# Mutations in a minibinder against lumazine synthase

The target is 6,7-dimethyl-8-ribityllumazine synthase from Methanobrevibacter smithii, an enzyme of riboflavin biosynthesis. Its site is mostly helical and mixes nonpolar with charged side chains. All structures and effects described here are predictions from a structural model, plausible but not verified by experiment.

Target sequence: MAKYNIGAVVAEFNYDITQMMLGLAKEEAKSRDCEITQVVTVPGVFDMALAIKKLLEKDEIDAVITLGAVIEGATDHDQIVAQHASRKIADLSLEYEKPVALGISGPGMTRLDAHKRVDYGKRAVEAAIKMCDRLNEI

Starting binder, 91 residues: SSEEEQEAEDEANGRASLKTLRVLIAVSKEGIPKDKIFIKQAKAEVKKAKREGASKAALQNAKDQLAMKKQILINFKEAYRDSLAEYQARQ

In silico complex, binder last:
């Protein structure tokens, strides 16, 4: 029986990267006696908020992670939209009182650092589990 | 454990752990045949759009989807090849 049940929202954009992130996220959850029990794919990073909300509404989900990659060369407008999306995600976390951890690689990362980019999936799971633990201690 | 010590050393040296490499090998290996199917489907969508006289925008979107899926295949093959080579070099 898993310690925490985690939902994952995964971007289809840059599918190669986000699938590798998901693989590492699943391995990290397993290593911490947790499980990623639901995976929802969405077109891109900016389409995540509704899926996050639906997962957070489920009583059996203790936390949500997001897995995505922003394209290298994104415009200033894309950066502003990403900031607003991140703020909306934080609002959902507060509204549902469940951790939402971001595993979104930022712009400017190159393909040459692929393993570092995919490590964000592992980090997102680690952060989500730590927050679940901290919230249980309050 | 010695595995945890190796992972810390790998991180300090800026390289992937053996566990990370195993995951990358597995995911990229599985991604290759799946993406080939997506490419075939995307090619069919381009042909359908041409045959049916789709708008310029709809045809361009189908072509962009095909191009994206072709690039994803290249990326999976590179990830598989590079991860496997590095994993084997550490054995």
């Amino acid at each position: 029986m898993a310690k925490y049940n985690i939902g994952a929202v995964v971007a289809e954009f840059n599918y190669d990267i986000t699938q590798m992130m998901l693989g590492l996220a699943k391995e990290e959850a397993k290593s911490r006696d947790c499980e990623i029990t639901q995976v929802v794919t969405v077109p891109g990073v900016f389409d995540m908020a509704l899926a996050i909300k639906k997962l957070l509404e489920k009583d059996e989900i203790d936390a949500v992670i997001t897995l995505g990659a922003v394209i290298e060369g994104a415009t200033d407008h894309d950066q502003i939209v990403a900031q607003h999306a991140s703020r909306k995600i934080a609002d959902l976390s507060l509204e549902y009182e469940k951790p939402v951890a971001l595993g979104i690689s930022g712009p400017g990362m190159t393909r040459l650092d692929a393993h570092k980019r995919v490590d964000y999936g592992k980090r997102a799971v680690e952060a989500a589990i730590k927050m679940c633990d901290r919230l249980n201690e309050i | 454990s010695s595995e945890e010590e190796q992972e810390a050393e790998d991180e300090a040296n800026g390289r992937a752990s053996l566990k990370t490499l195993r995951v990358l090998i597995a995911v990229s290996k599985e991604g290759i045949p799946k993406d080939k199917i997506f490419i075939k489907q995307a090619k069919a969508e381009v042909k359908k759009a041409k045959r049916e006289g789709a708008s310029k925008a709809a045809l361009q979107n189908a072509k962009d989807q095909l191009a994206m899926k072709k690039q994803i295949l290249i990326n999976f093959k590179e990830a598989y090849r590079d991860s496997l080579a590095e994993y084997q070099a550490r054995q």

Initially, binder helix 2 lies against target Q19, M20, G23, L24, E27 and H115, while helix 3 meets target F13, Y15, D16 and M20. Each trial mutates the parent sequence, the best design so far. Residues belong to the binder unless marked as the target's.

## The contact faces of helices 2 and 3

Trial 1, V27Q+F76L, gives a large predicted loss. In the parent sequence, V27 rests on target Q19 and M20, and F76 on target Y15 and D16; the mutant has no reliable placement. An amide beside methionine or the loss of an aromatic ring could be responsible.

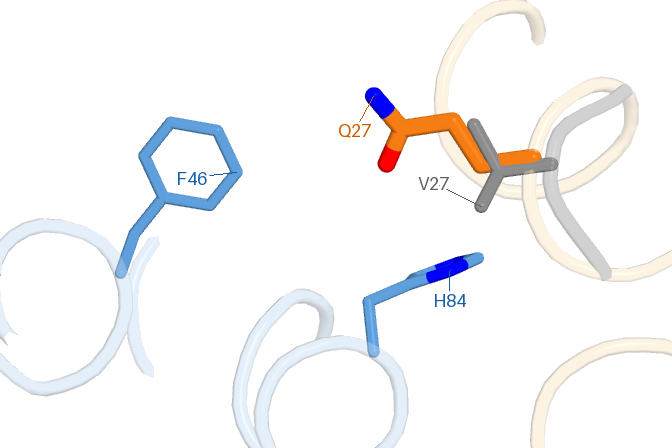
V27Q near target F46 and H84, with the old binder laid onto the new pose, the old side chain gray, the new one orange and target residues blue. Here and below, any dashes link polar atoms that lie close in one sampled model; the description keeps to bonds found in a majority of the models.

Trial 2, A16P+T20K+N61D, is predicted to be neutral. K20 keeps threonine's contact with target L24 and adds a salt bridge to target D119, while K34 and Q71 pick up target Y15 and R111, respectively. Loop position 16 loses target H115, and position 61 stays out of contact. The added interactions bring no net advantage.

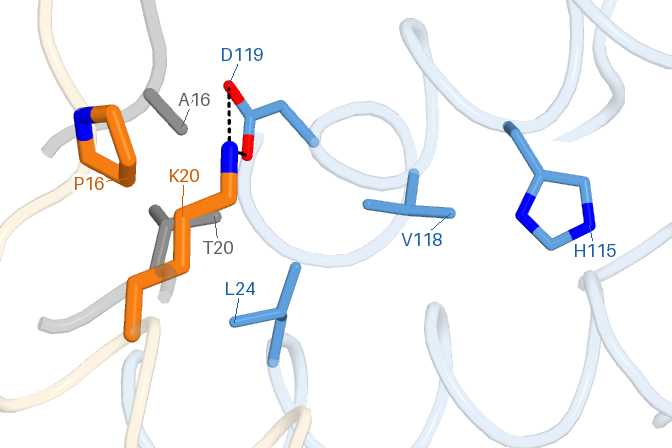
T20K and A16P with target L24, H115, V118 and D119.

With T20F+M68L+I72W in trial 3, the design is much less likely to bind, by the model. The original residues touch target L24, F13 and D16, respectively, and no dependable pose remains once they are replaced. The two bulky rings may crowd the interface.

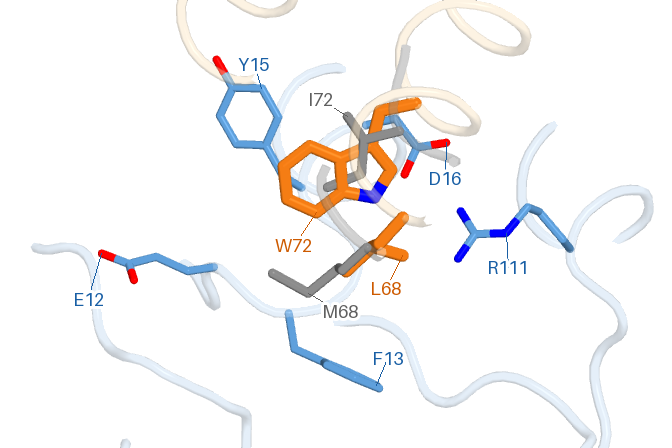
I72W and M68L with target E12, F13, Y15, D16 and R111.

In trial 4, the predicted effect of A16N+K19L+A79F is negative. A16 meets target H115, K19 target E27 and A79 target M20 beforehand, but the mutant's placement is uncertain. Leucine removes a positive charge beside a glutamate, and phenylalanine may not fit where alanine does.

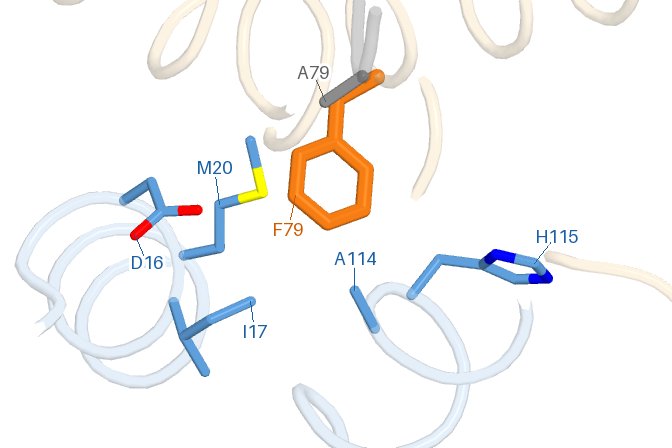
A79F with target D16, I17, M20, A114 and H115.

Trial 5, V23I+L24V+A79S, leaves predicted binding about the same. I23 covers target G23, L24 and E27 as valine does. The shorter V24 keeps target M20 but loses target H115, and S79 only grazes that methionine. A new salt bridge from E11 to target R123 may offset the thinner packing.

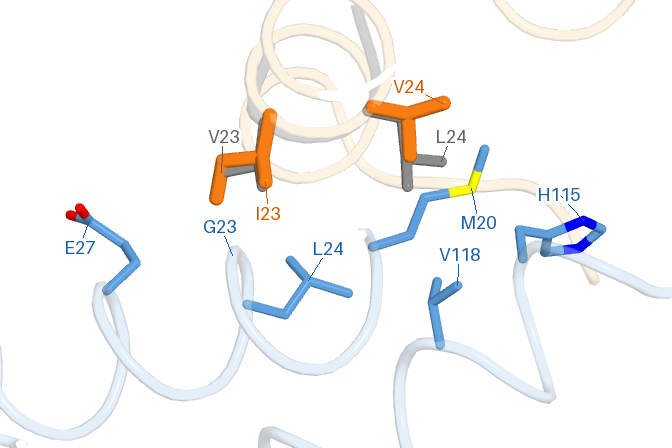
V23I and L24V with target M20, G23, L24, E27, H115 and V118.

Trial 6, V23I+L24V+Q41E, is also predicted to be neutral. Here I23 loses target E27, V24 retains target M20 and H115, and position 41 remains off the interface. K69 gains a salt bridge to target E12, and S83 a hydrogen bond to target H115. This pair of conservative aliphatic swaps appears to be tolerated.

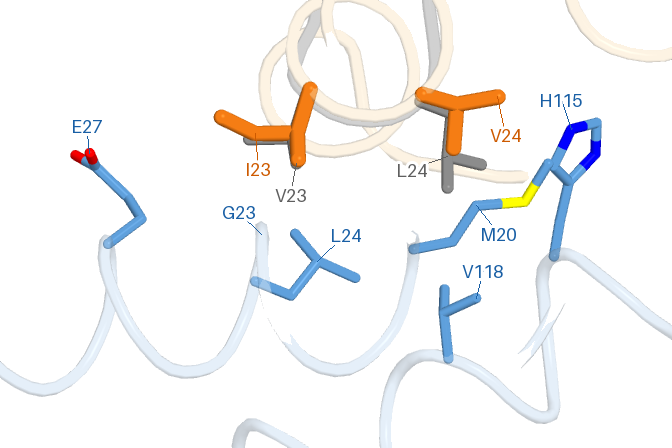
V23I and L24V in trial 6, with target M20, G23, L24, E27, H115 and V118.

Trial 7, K19H+L24I+F76R, is predicted to be strongly deleterious. The replaced residues contact target E27, M20, H115, Y15 and D16, and the model cannot settle the mutant on the site. As in trial 1, F76 is removed, which suggests that its ring matters, although neither trial isolates it.

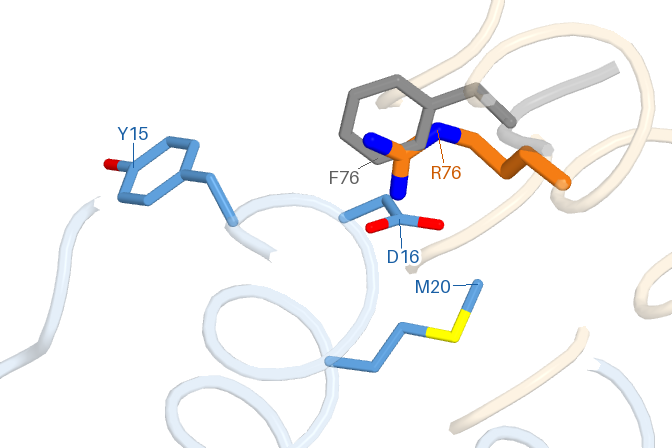
F76R with target Y15, D16 and M20.

Trial 8, T20K+L24F, yields a predicted gain and becomes the parent sequence. F24 keeps leucine's contacts with target M20 and H115 and extends to target L24 and V118. K20 still lies on target L24, but now also packs against target H115, hydrogen-bonds to its backbone and forms a salt bridge with target D119. The broader ring plausibly fills a nonpolar patch while lysine reaches its acidic rim. T20K also appears in neutral trial 2, so the gain may depend on F24 or on the pair.

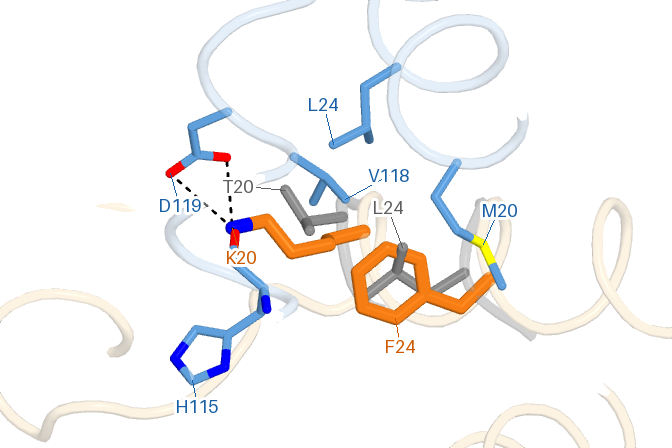
L24F and T20K with target M20, L24, H115, V118 and D119.

In trial 9, A16P+I72T+E78A makes predicted binding stronger, and all three mutations are carried forward. P16 rests on target H115, which A16 no longer holds after trial 8, and may stiffen the loop. I72 touches target Y15 and D16, whereas T72 keeps only the tyrosine, perhaps sparing the aspartate a hydrophobic neighbor. Position 78 makes no lasting contact in either form. The gain comes despite E11 approaching the like-charged target D119.

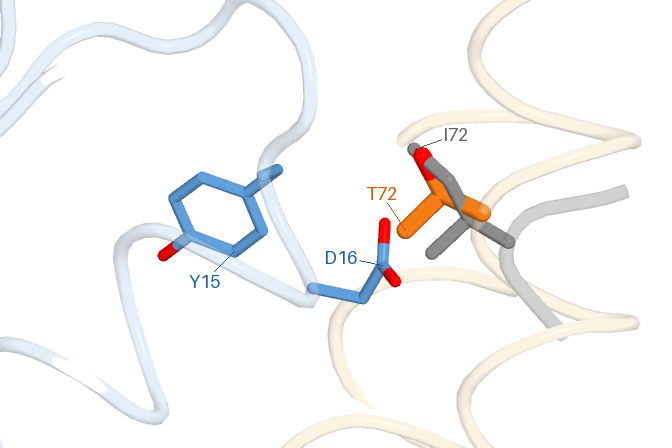
I72T with target Y15 and D16.

## The N-terminal region and the contact helices

Trial 10, S1P+S2N+N61E, produces no clear predicted change. None of these positions, at the N-terminus and in helix 3, engages the target before or after. Elsewhere, F24 regains its intermittent contact with target L24, while F38 loses target Y15 and M68 loses target F13.

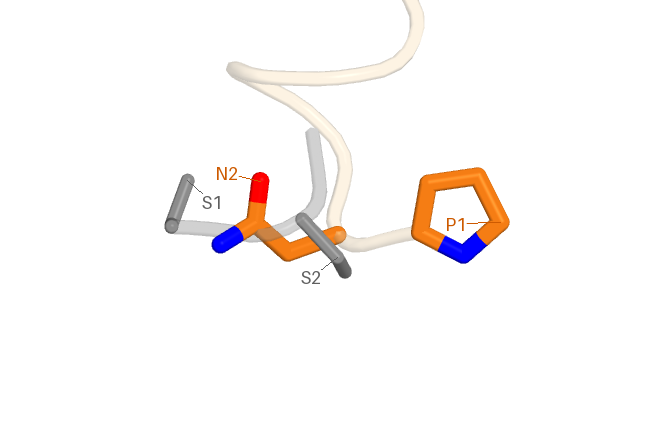
S1P and S2N, with the old binder laid onto the new pose and no target residue close enough to draw.

Predicted binding is weaker with E11A+P16A+S28A in trial 11. A11 removes the like-charge pairing with target D119, and D82 and E86 gain salt bridges to target R111. However, A16 only brushes target H115, and F38 leaves target Y15. Position 28 skims target M20 either way. The lost packing may outweigh the improved electrostatics.

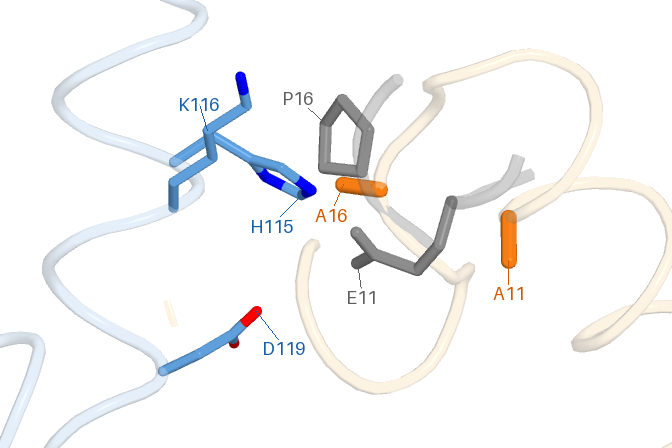
E11A and P16A with target H115, K116 and D119.

Trial 12, E11H+M68V, is a predicted loss. H11 ends the repulsion from target D119 without forming a stable contact. The shorter, branched V68 no longer reaches target F13, and F38 again loses target Y15. Both packing contacts also vanish in neutral trial 10, so they do not fully explain the result.

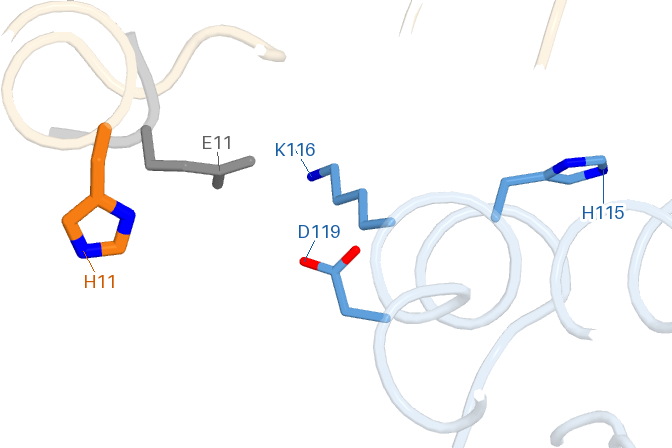
E11H with target H115, K116 and D119.

For R15S+F24D+N75K in trial 13, the predicted effect is strongly negative. In the parent sequence, R15 grazes target H115, F24 covers target M20, H115 and V118, and N75 hydrogen-bonds to target D16. The mutant has no well-defined pose. A carboxylate is probably costly on the largely nonpolar patch, and lysine may not reproduce asparagine's hydrogen-bond geometry.

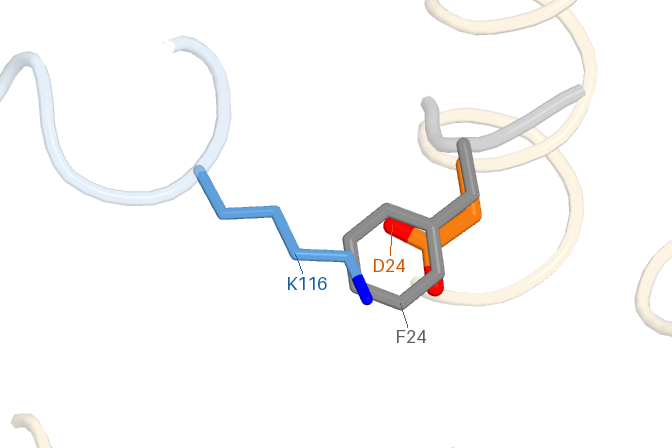
F24D near target K116, with the old binder laid onto the new pose.

Trial 14, A8V+N13Q, is about as likely to bind as the parent sequence, by the model. Neither helix 1 position holds the target before or after. A salt bridge appears between D82 and target R111, without evident benefit.

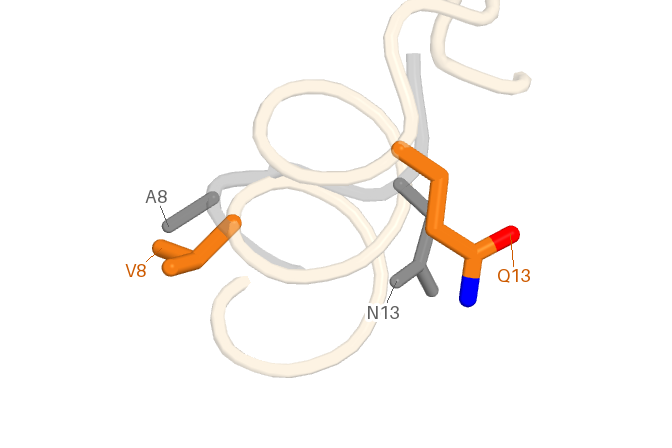
A8V and N13Q, with no target residue close enough to draw.

Trial 15, E4A+A8V+D35S, is predicted to be beneficial and is kept. Positions 4 and 8 in helix 1 and 35 in helix 2 have no persistent target contact in either design, so contacts do not explain the gain. Removing two negative charges may suit a site with several acidic residues.

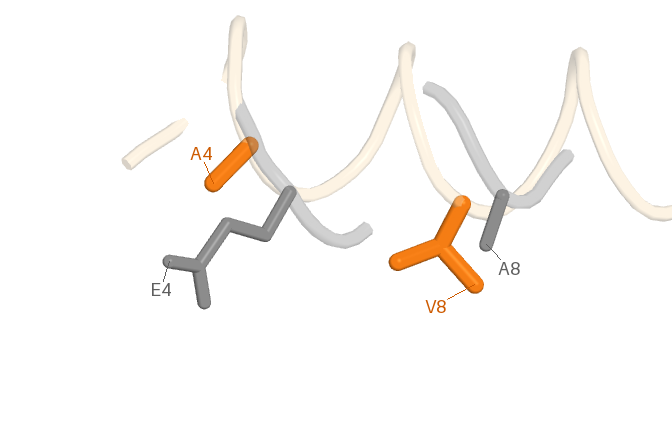
E4A and A8V, with no target residue close enough to draw.

## The whole interface

The best design comes from trial 15 and carries E4A+A8V+A16P+T20K+L24F+D35S+I72T+E78A. Its predicted binding is much stronger than that of the starting binder, and its interface is modelled with confidence.

Final binder: SSEAEQEVEDEANGRPSLKKLRVFIAVSKEGIPKSKIFIKQAKAEVKKAKREGASKAALQNAKDQLAMKKQTLINFKAAYRDSLAEYQARQ

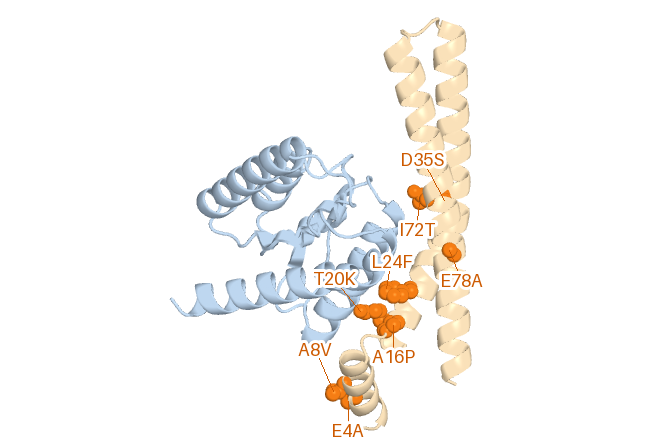
The final complex, with the target pale blue, the binder pale orange and side chains that differ from the start as orange spheres.

The predictions favor a nonpolar face on helix 2: a small aliphatic residue at 23 over target G23, L24 and E27, phenylalanine at 24 against target M20, L24 and V118, and valine at 27 on target Q19 and M20. Around it, they favor lysine at 20 paired with target D119, proline at 16 and F38 on target Y15. On helix 3, the preferred set is M68 against target F13, a compact T72 beside target Y15, N75 hydrogen-bonded to target D16, and an aromatic F76 spanning target Y15, D16, Q19 and M20.

The predictions disfavor designs with a charge at 24, glutamine at 27, large rings at 20, 72 or 79, or replacements of E11, K19, M68, N75 or F76. Extra peripheral salt bridges do not reliably help. Because every trial combines mutations, each single-position preference remains an inference.